Client: What stands out at this site on the Spirochaetaceae outer membrane lipoprotein carrier protein LolA?

Consultant: A strand tyrosine, which several side chains of the starting nanobody lean against. All structures here, and all gains, losses and ties, are computational estimates rather than measurements.

Client: The target sequence is MVKRLTAAWVCVLWVTGGLVGQEVLTAQQFFEQVAQRYAQIKDYVADITITTPQSVMRGTLFYKRPGKLRIDFSEPEDQVLVSTGEELLIYVPSERVVLQQSLSGSGLQLATGEGLALLRRNYSIAYLEGPGYVSLDPEELVAAGKGSPEPVVKLNLTWRSTRVGFRQIIMSVGQDGYMRRLKGVTVDYQEVTFDFVNIRVNQNLPDARFEYDSPPSANVYYNFLFNPES

The starting nanobody is QVQLVESGGGLVQAGGSLRLSCAASGRTSGIIAVGWFRQAPGKERDIVAAINLKGGTIYYADSVKGRFTISRDNAKNTVYLQMNSLKPEDTAVYYCNADYRPSGSDELYDSWGQGTQVTVSS

Folding the sequences together gives this model.
Amino acid sequence: MVKRLTAAWVCVLWVTGGLVGQEVLTAQQFFEQVAQRYAQIKDYVADITITTPQSVMRGTLFYKRPGKLRIDFSEPEDQVLVSTGEELLIYVPSERVVLQQSLSGSGLQLATGEGLALLRRNYSIAYLEGPGYVSLDPEELVAAGKGSPEPVVKLNLTWRSTRVGFRQIIMSVGQDGYMRRLKGVTVDYQEVTFDFVNIRVNQNLPDARFEYDSPPSANVYYNFLFNPES
Amino acid sequence: QVQLVESGGGLVQAGGSLRLSCAASGRTSGIIAVGWFRQAPGKERDIVAAINLKGGTIYYADSVKGRFTISRDNAKNTVYLQMNSLKPEDTAVYYCNADYRPSGSDELYDSWGQGTQVTVSS
């Protein structure tokens, strides 16, 4: 008798439960979904904008797992950034200049499966503006034609115990489930914003895309994008 | 070693102002940056504003831009946070943090103050 009554009660709850809305994800659960999505990416292409207090740079970002990064800049023209493992090299062939930036502090690696795994281990994760979709930019900027109304979920990632990378990251995730923006505060309190649009995943990018020859006589300059550690 | 003392917190009505002070003492010549952080109940400690003393660069969190101003008085080894147009969501314990490199070291160290409570009533 008790088993049959319990089974009937459970069946009734199951039917009525189908009409109730779904539970809201915690910030950690939402982040895990993003991280799992990026972990399945073998390569991707996106339009990228990098904004610092001193400059705005624009280009096309190429990524291939593991660890291959390339940016073909349109602003500034003729620059190409490639990964050499621990460092990013930017070639400016028309000026015979090589610019070198540490990969560990660049922030570019954060928009990858490897980078999201590092964030999980080193950052506390919370919603910035709740679990719902909100406008990427403030309504007043959008109305002035100076921002995007794209609906995003915003995560606030705060530094647990590391002295490297970013002290804080605001990650905005679009309705397609990919990062639209990363806004980070460096160790030396510089704000860096990465905007990603038109992401295309698993394009079967050839390894040759990530090869670049610099002139042998190029002058080398260091840490030109931002100061990741000082 | 660097020691930090915050002061200037208190209770204020929405729309009001407070000025926080972070006085540094000890081996202050190695300080490279000073930041203000805040922690609301049940939340992590977040950056509010910071000043890089080497380059003079100033950072503000988006939630406080236009309302808060960070400044310094090198003669007093003090960094200030002027908080205007305060809102109830600004209620938190406010902490000062100093980053420094001891002479002859590449290692980055930091020191925290004990915090000062800011409460903004509606």

Consultant: Numbering sequentially along each chain, that tyrosine is the target's Y189, met by the binder's A33, F37, I47 and A50. Binder D62 and D99 form salt bridges with target K183 and R167. Each step is compared with the reference, the best design so far.

Client: Should S to T at position 105, with Y to E at 109, go into affinity maturation?

Consultant: Yes; the pair is predicted to boost binding and enters the reference. Neither CDR3 position touches the target consistently, before or after, so contacts don't explain the gain.

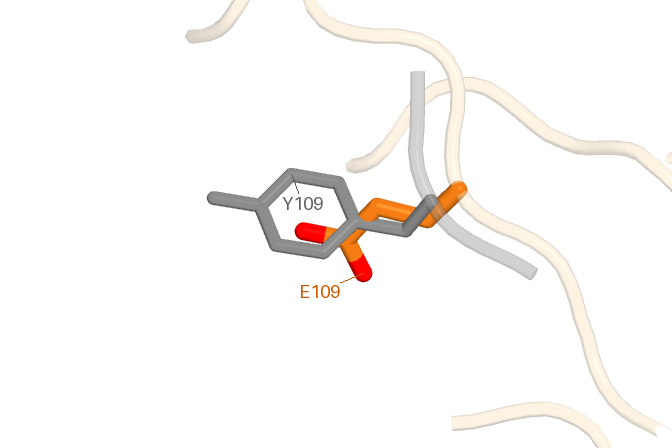
Y to E at 109, with the old side chain gray, the new orange, and no target residue (blue in later close-ups) near enough to draw. Throughout, dashed lines are the polar contacts of just the one model drawn; the text follows the consensus of the predictions, so the two can differ.

Client: Is binding enhanced or diminished by A to L at position 50 and D to Q at 99?

Consultant: Greatly diminished in the prediction, with no reliable binding pose. In the reference, CDR2's A50 rests against target Y189, while D99 pairs with target R163 and R167. Leucine may crowd the tyrosine, and glutamine drops the charge, but the effects can't be separated.

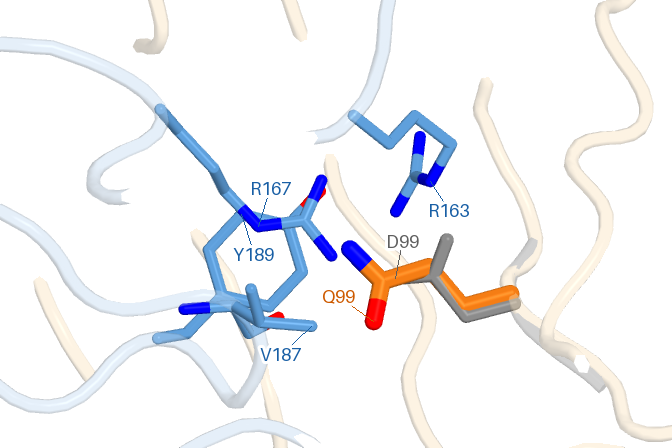
D to Q at 99, overlaid on the earlier pose, with target R163, R167, V187 and Y189.

Client: How do G to R at position 35, R to Y at 101 and D to E at 110 alter recognition?

Consultant: Predicted recognition worsens sharply, and the binder can't be placed with confidence. CDR1's G35 grazes target Y189, where arginine may not fit. R101 has no lasting contact in the reference, and lengthening CDR3's D110 could disturb its salt bridge to target R163.

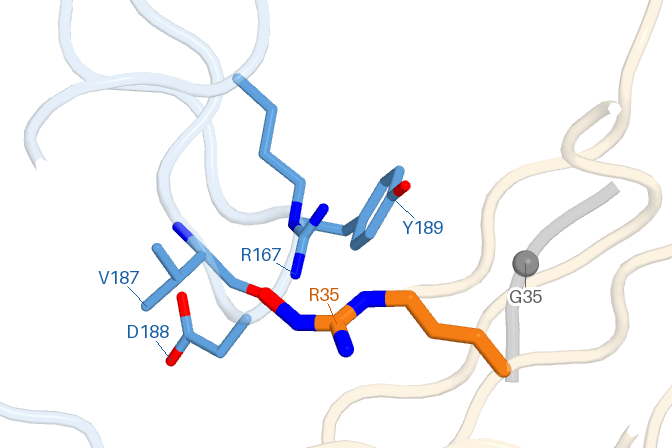
G to R at 35, near target R167, V187, D188 and Y189.

Client: What is your verdict on D to Y at position 106 with L to F at 108: help, hindrance or neither?

Consultant: A major predicted hindrance, leaving no trustworthy pose. Binder D106 only brushes target S230, and L108 brushes R163 and V187. Such light contacts explain little, though two aromatic rings might reshape CDR3.

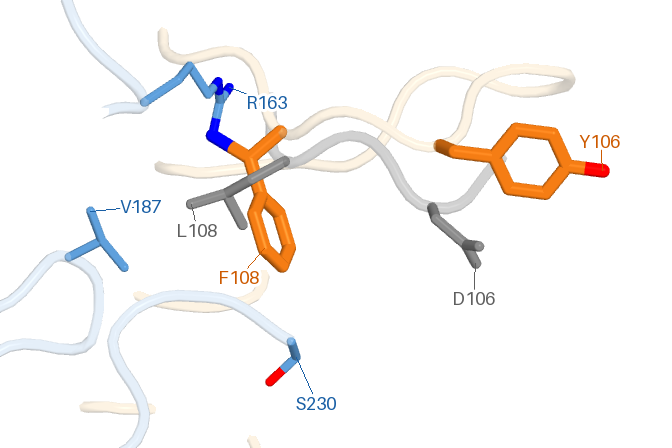
D to Y at 106 and L to F at 108, with target R163, V187 and S230.

Client: Do D to L at position 99 and L to K at 108 confer any change in recognition?

Consultant: Yes, predicted recognition improves, and both join the reference. Position 99 trades its salt bridges for packing against target V187 and D188. K108 pairs with D188, lies against S230 and hydrogen-bonds through its backbone to R163. Meanwhile binder D110 gains a salt bridge to target R167, and binder N97 a hydrogen bond to Y189. With D110 apparently covering the arginine, position 99 may be free to turn hydrophobic.

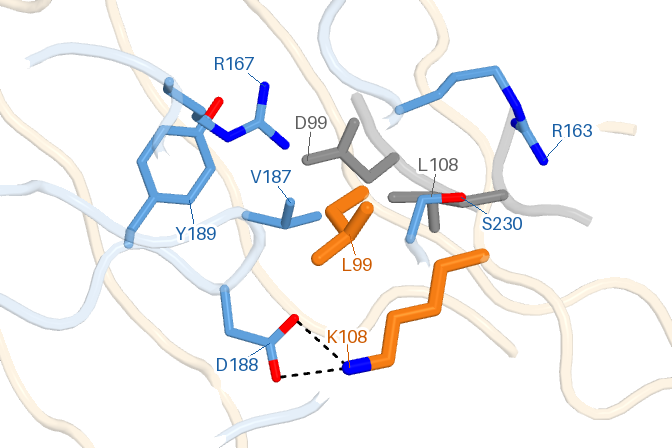
D to L at 99 and L to K at 108, with target R163, R167, V187, D188, Y189 and S230.

Client: Should A to G at position 33, I to V at 51 and P to K at 102 go forward?

Consultant: Yes; they are expected to boost binding, and this variant becomes the reference. Position 33 eases off target Y189, V51 now just reaches it, and 102 stays clear of the target. Binder I47 loses Y189, while N52 gains packing against target Q190. Smaller side chains may let the binder settle differently, but no single mutation can take the credit.

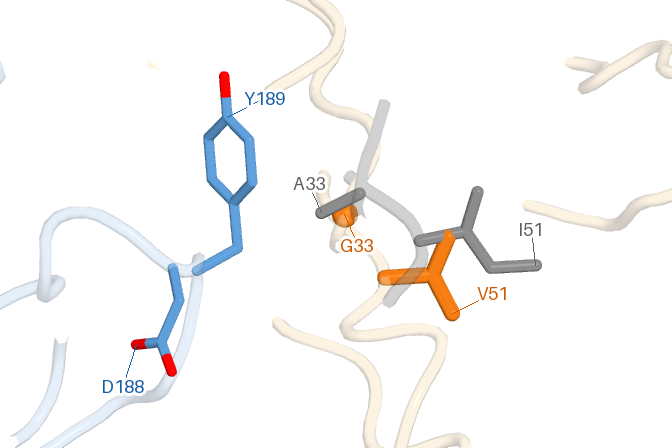
A to G at 33 and I to V at 51, beside target D188 and Y189.

Client: Is binding enhanced or diminished with G to N at position 33 and D to N at 110?

Consultant: Much diminished in the model, and the pose changes. Position 33 loses its light touch on target Y189. D110 hydrogen-bonds to and packs against target T162 and pairs with R167, whereas N110 keeps none of this. Asparagine has a similar shape, so the missing charge is a plausible cause.

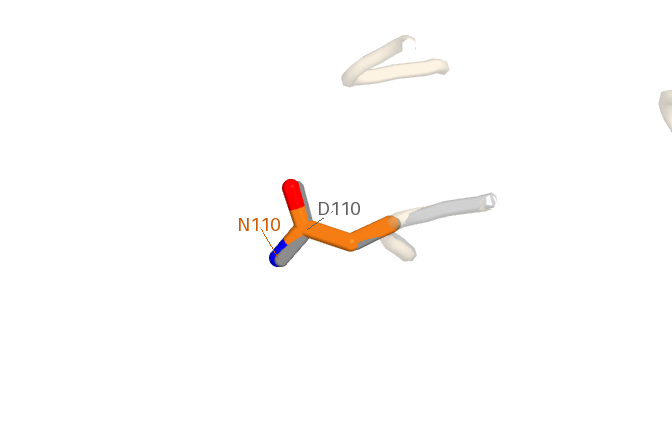
D to N at 110, with the old binder overlaid on the new pose and no target residue close enough to draw.

Client: How do T to S at position 57, L to Y at 99 and K to E at 108 alter recognition?

Consultant: Predicted recognition is essentially unchanged, so the reference stands. Binder S57 still meets target P53, and Y99 still covers V187 and D188. E108 gives up the lysine's contacts, which in this reference are with target R163, E229 and S230, suggesting they are dispensable or compensated.

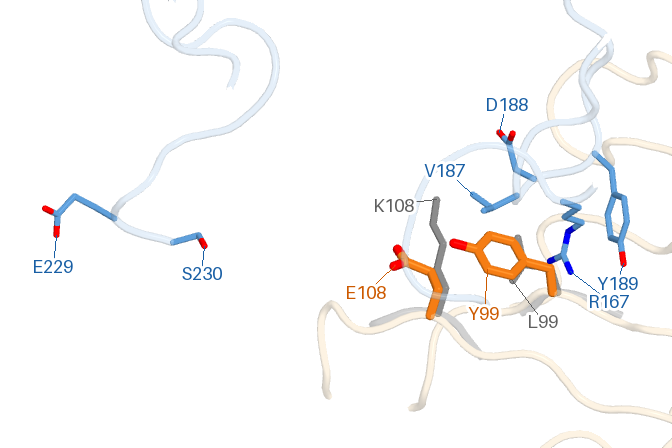
L to Y at 99 and K to E at 108, with target R167, V187, D188, Y189, E229 and S230.

Client: And your verdict on L to H at position 99 with D to P at 110?

Consultant: A large predicted hindrance. H99 keeps the packing on target V187 and D188, but P110 lets go of T162 and R167. Binder N97 also loses its bond to Y189, and E44 its packing on T158, although N52 gains a bond to D188. Proline, uncharged and restrictive to the backbone, seems the likelier cause.

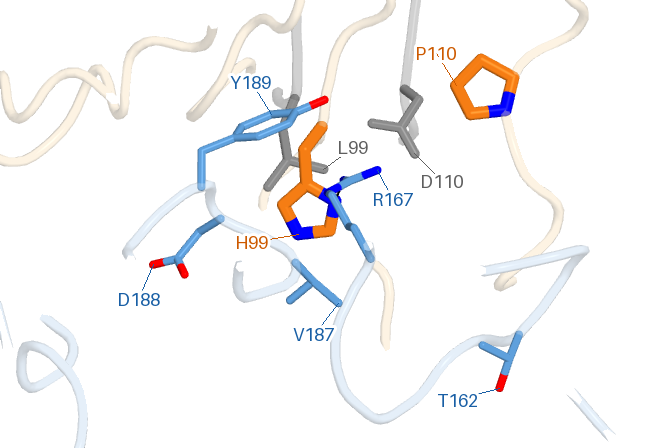
L to H at 99 and D to P at 110, with target T162, R167, V187, D188 and Y189.

Client: Do G to S at position 35, A to I at 50 and N to Y at 97 change recognition?

Consultant: Yes, it is predicted to worsen greatly, with no dependable pose. All three binder positions border target Y189 and all grow, so crowding is a reasonable inference. The N97 hydrogen bond is also at stake.

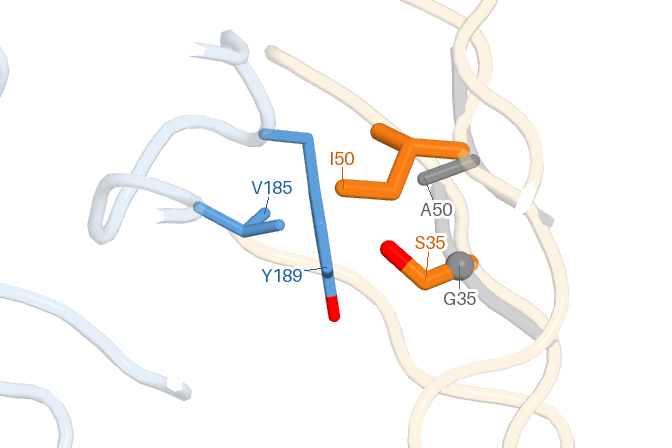
G to S at 35 and A to I at 50, overlaid on the earlier pose, with target V185 and Y189.

Client: Should N to V at position 97 and D to Y at 110 go into maturation?

Consultant: No; they are expected to undermine binding severely, and no convincing complex emerges. Valine's side chain can't hydrogen-bond to target Y189, and tyrosine can't form a salt bridge with R167. Either loss could matter.

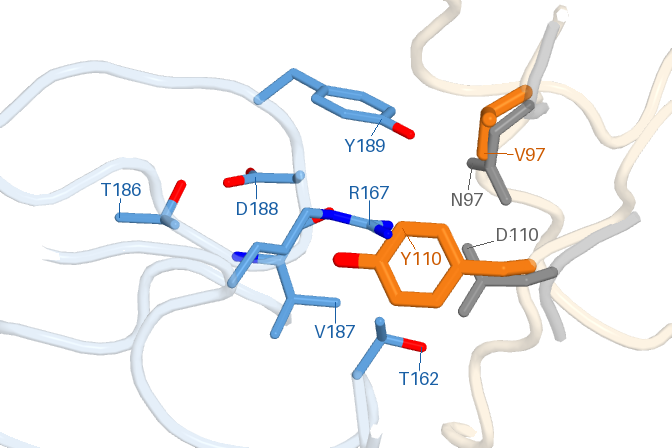
N to V at 97 and D to Y at 110, overlaid on the earlier pose, near target T162, R167 and Y189.

Client: Is binding enhanced or diminished by L to F at position 99 with D to N at 110?

Consultant: Heavily diminished in the prediction, and the pose is uncertain. Tyrosine was accommodated against target V187 and D188, so phenylalanine probably would be too. Suspicion falls on removing the charge facing R167.

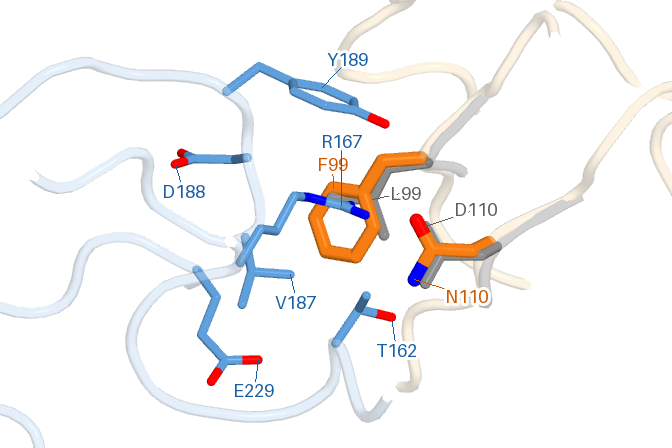
L to F at 99 and D to N at 110, overlaid on the earlier pose, near target T162, R167, V187 and D188.

Client: How do T to S at position 57 and K to E at 108 alter recognition without a mutation at 99?

Consultant: Modelled recognition stays about level, and the reference remains. S57 keeps target P53, while E108 drops R163 and E229 but touches and hydrogen-bonds to S230. Binder N52 gains a bond to D188, and E44 loses packing on S124 and T158. A positive charge at 108 appears optional.

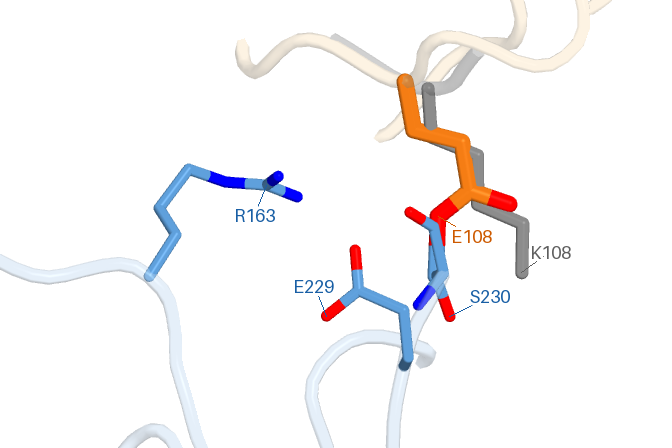
K to E at 108, with target R163, E229 and S230.

Client: Your verdict on V to I at position 51 with L to Y at 99?

Consultant: Neither help nor hindrance in the prediction, so neither is kept. I51 skims target Y189 as valine does, and Y99 lies on V187 and D188 as leucine does. That patch seems to accept an aliphatic or aromatic partner.

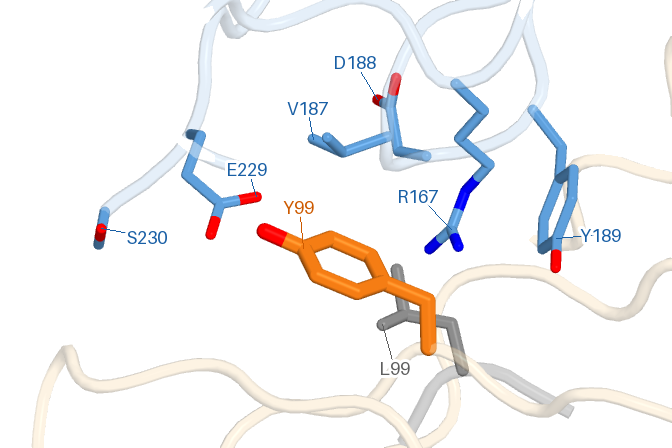
L to Y at 99, near target R167, V187, D188 and Y189.

Client: Do G to K at position 33, G to N at 35 and D to N at 110 change recognition?

Consultant: Yes, predicted recognition falls steeply, without a credible pose. Both glycines sit at the edge of target Y189, where added bulk may clash, but losing D110's salt bridge to R167 might suffice.

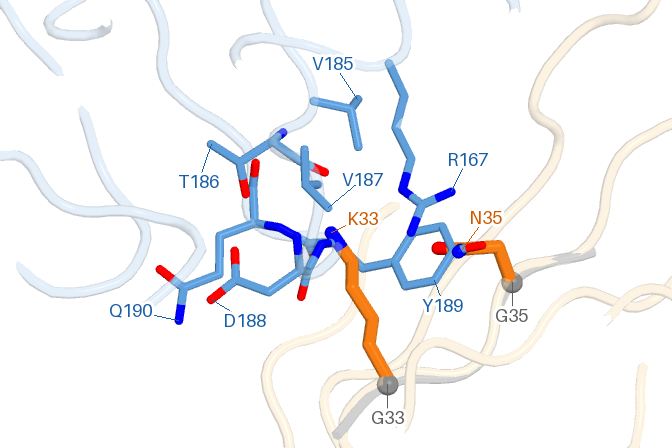
G to K at 33 and G to N at 35, overlaid on the earlier pose, near target V187, D188 and Y189.

Client: Should L to K at position 99 and D to T at 110 go forward?

Consultant: No; they are predicted to undermine binding badly, leaving the pose unresolved. Lysine replaces the leucine on target V187 and D188, bringing positive charge near R167 just as threonine removes that arginine's acidic partner.

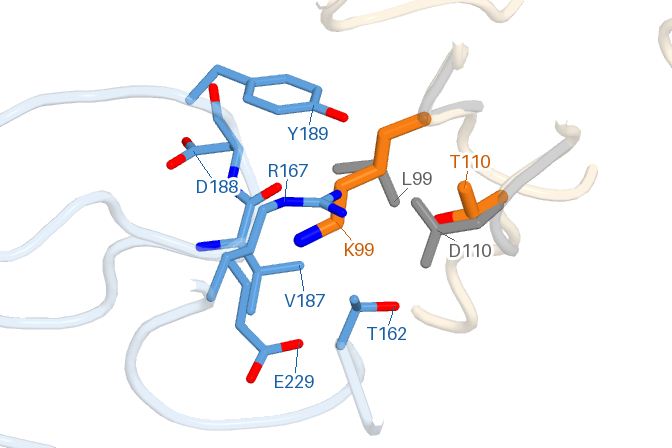
L to K at 99 and D to T at 110, overlaid on the earlier pose, near target T162, R167, V187 and D188.

Client: Which design comes out best overall?

Consultant: The reference from the sixth step, predicted to bind far better than the start, with a confidently modelled interface. It carries the mutations to G33, V51, L99, K102, T105, K108 and E109.

Its sequence is QVQLVESGGGLVQAGGSLRLSCAASGRTSGIIGVGWFRQAPGKERDIVAAVNLKGGTIYYADSVKGRFTISRDNAKNTVYLQMNSLKPEDTAVYYCNALYRKSGTDEKEDSWGQGTQVTVSS

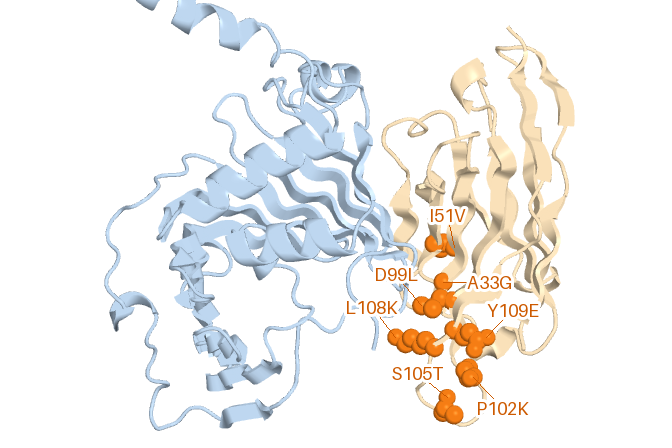
The final complex, target pale blue and binder pale orange, with side chains that differ from the start as orange spheres.

Client: So what does this target want from a binder?

Consultant: The predictions favor small binder residues around target Y189, namely G33, G35 and A50, alongside F37 for packing and N97 for a hydrogen bond. They favor aspartate at 110, facing target T162 and R167, and leucine or tyrosine at 99, over V187 and D188. Position 108 accepts lysine or glutamate, and 57 threonine or serine.

The framework contributes too, though it was never varied: binder E44 and D46 hydrogen-bond to target S124 and N156, I47 packs against R167 and V185, and D62 pairs with K183. In CDR2, N52 bonds to the backbone of target D188, and Y59 rests on V185 and E191.

The predictions argue against enlarging 33, 35 or 50, or replacing N97 or D110. Those mutations always came with others, so individual blame is an inference, but every variant lacking D110 fares far worse, even the one with glutamate.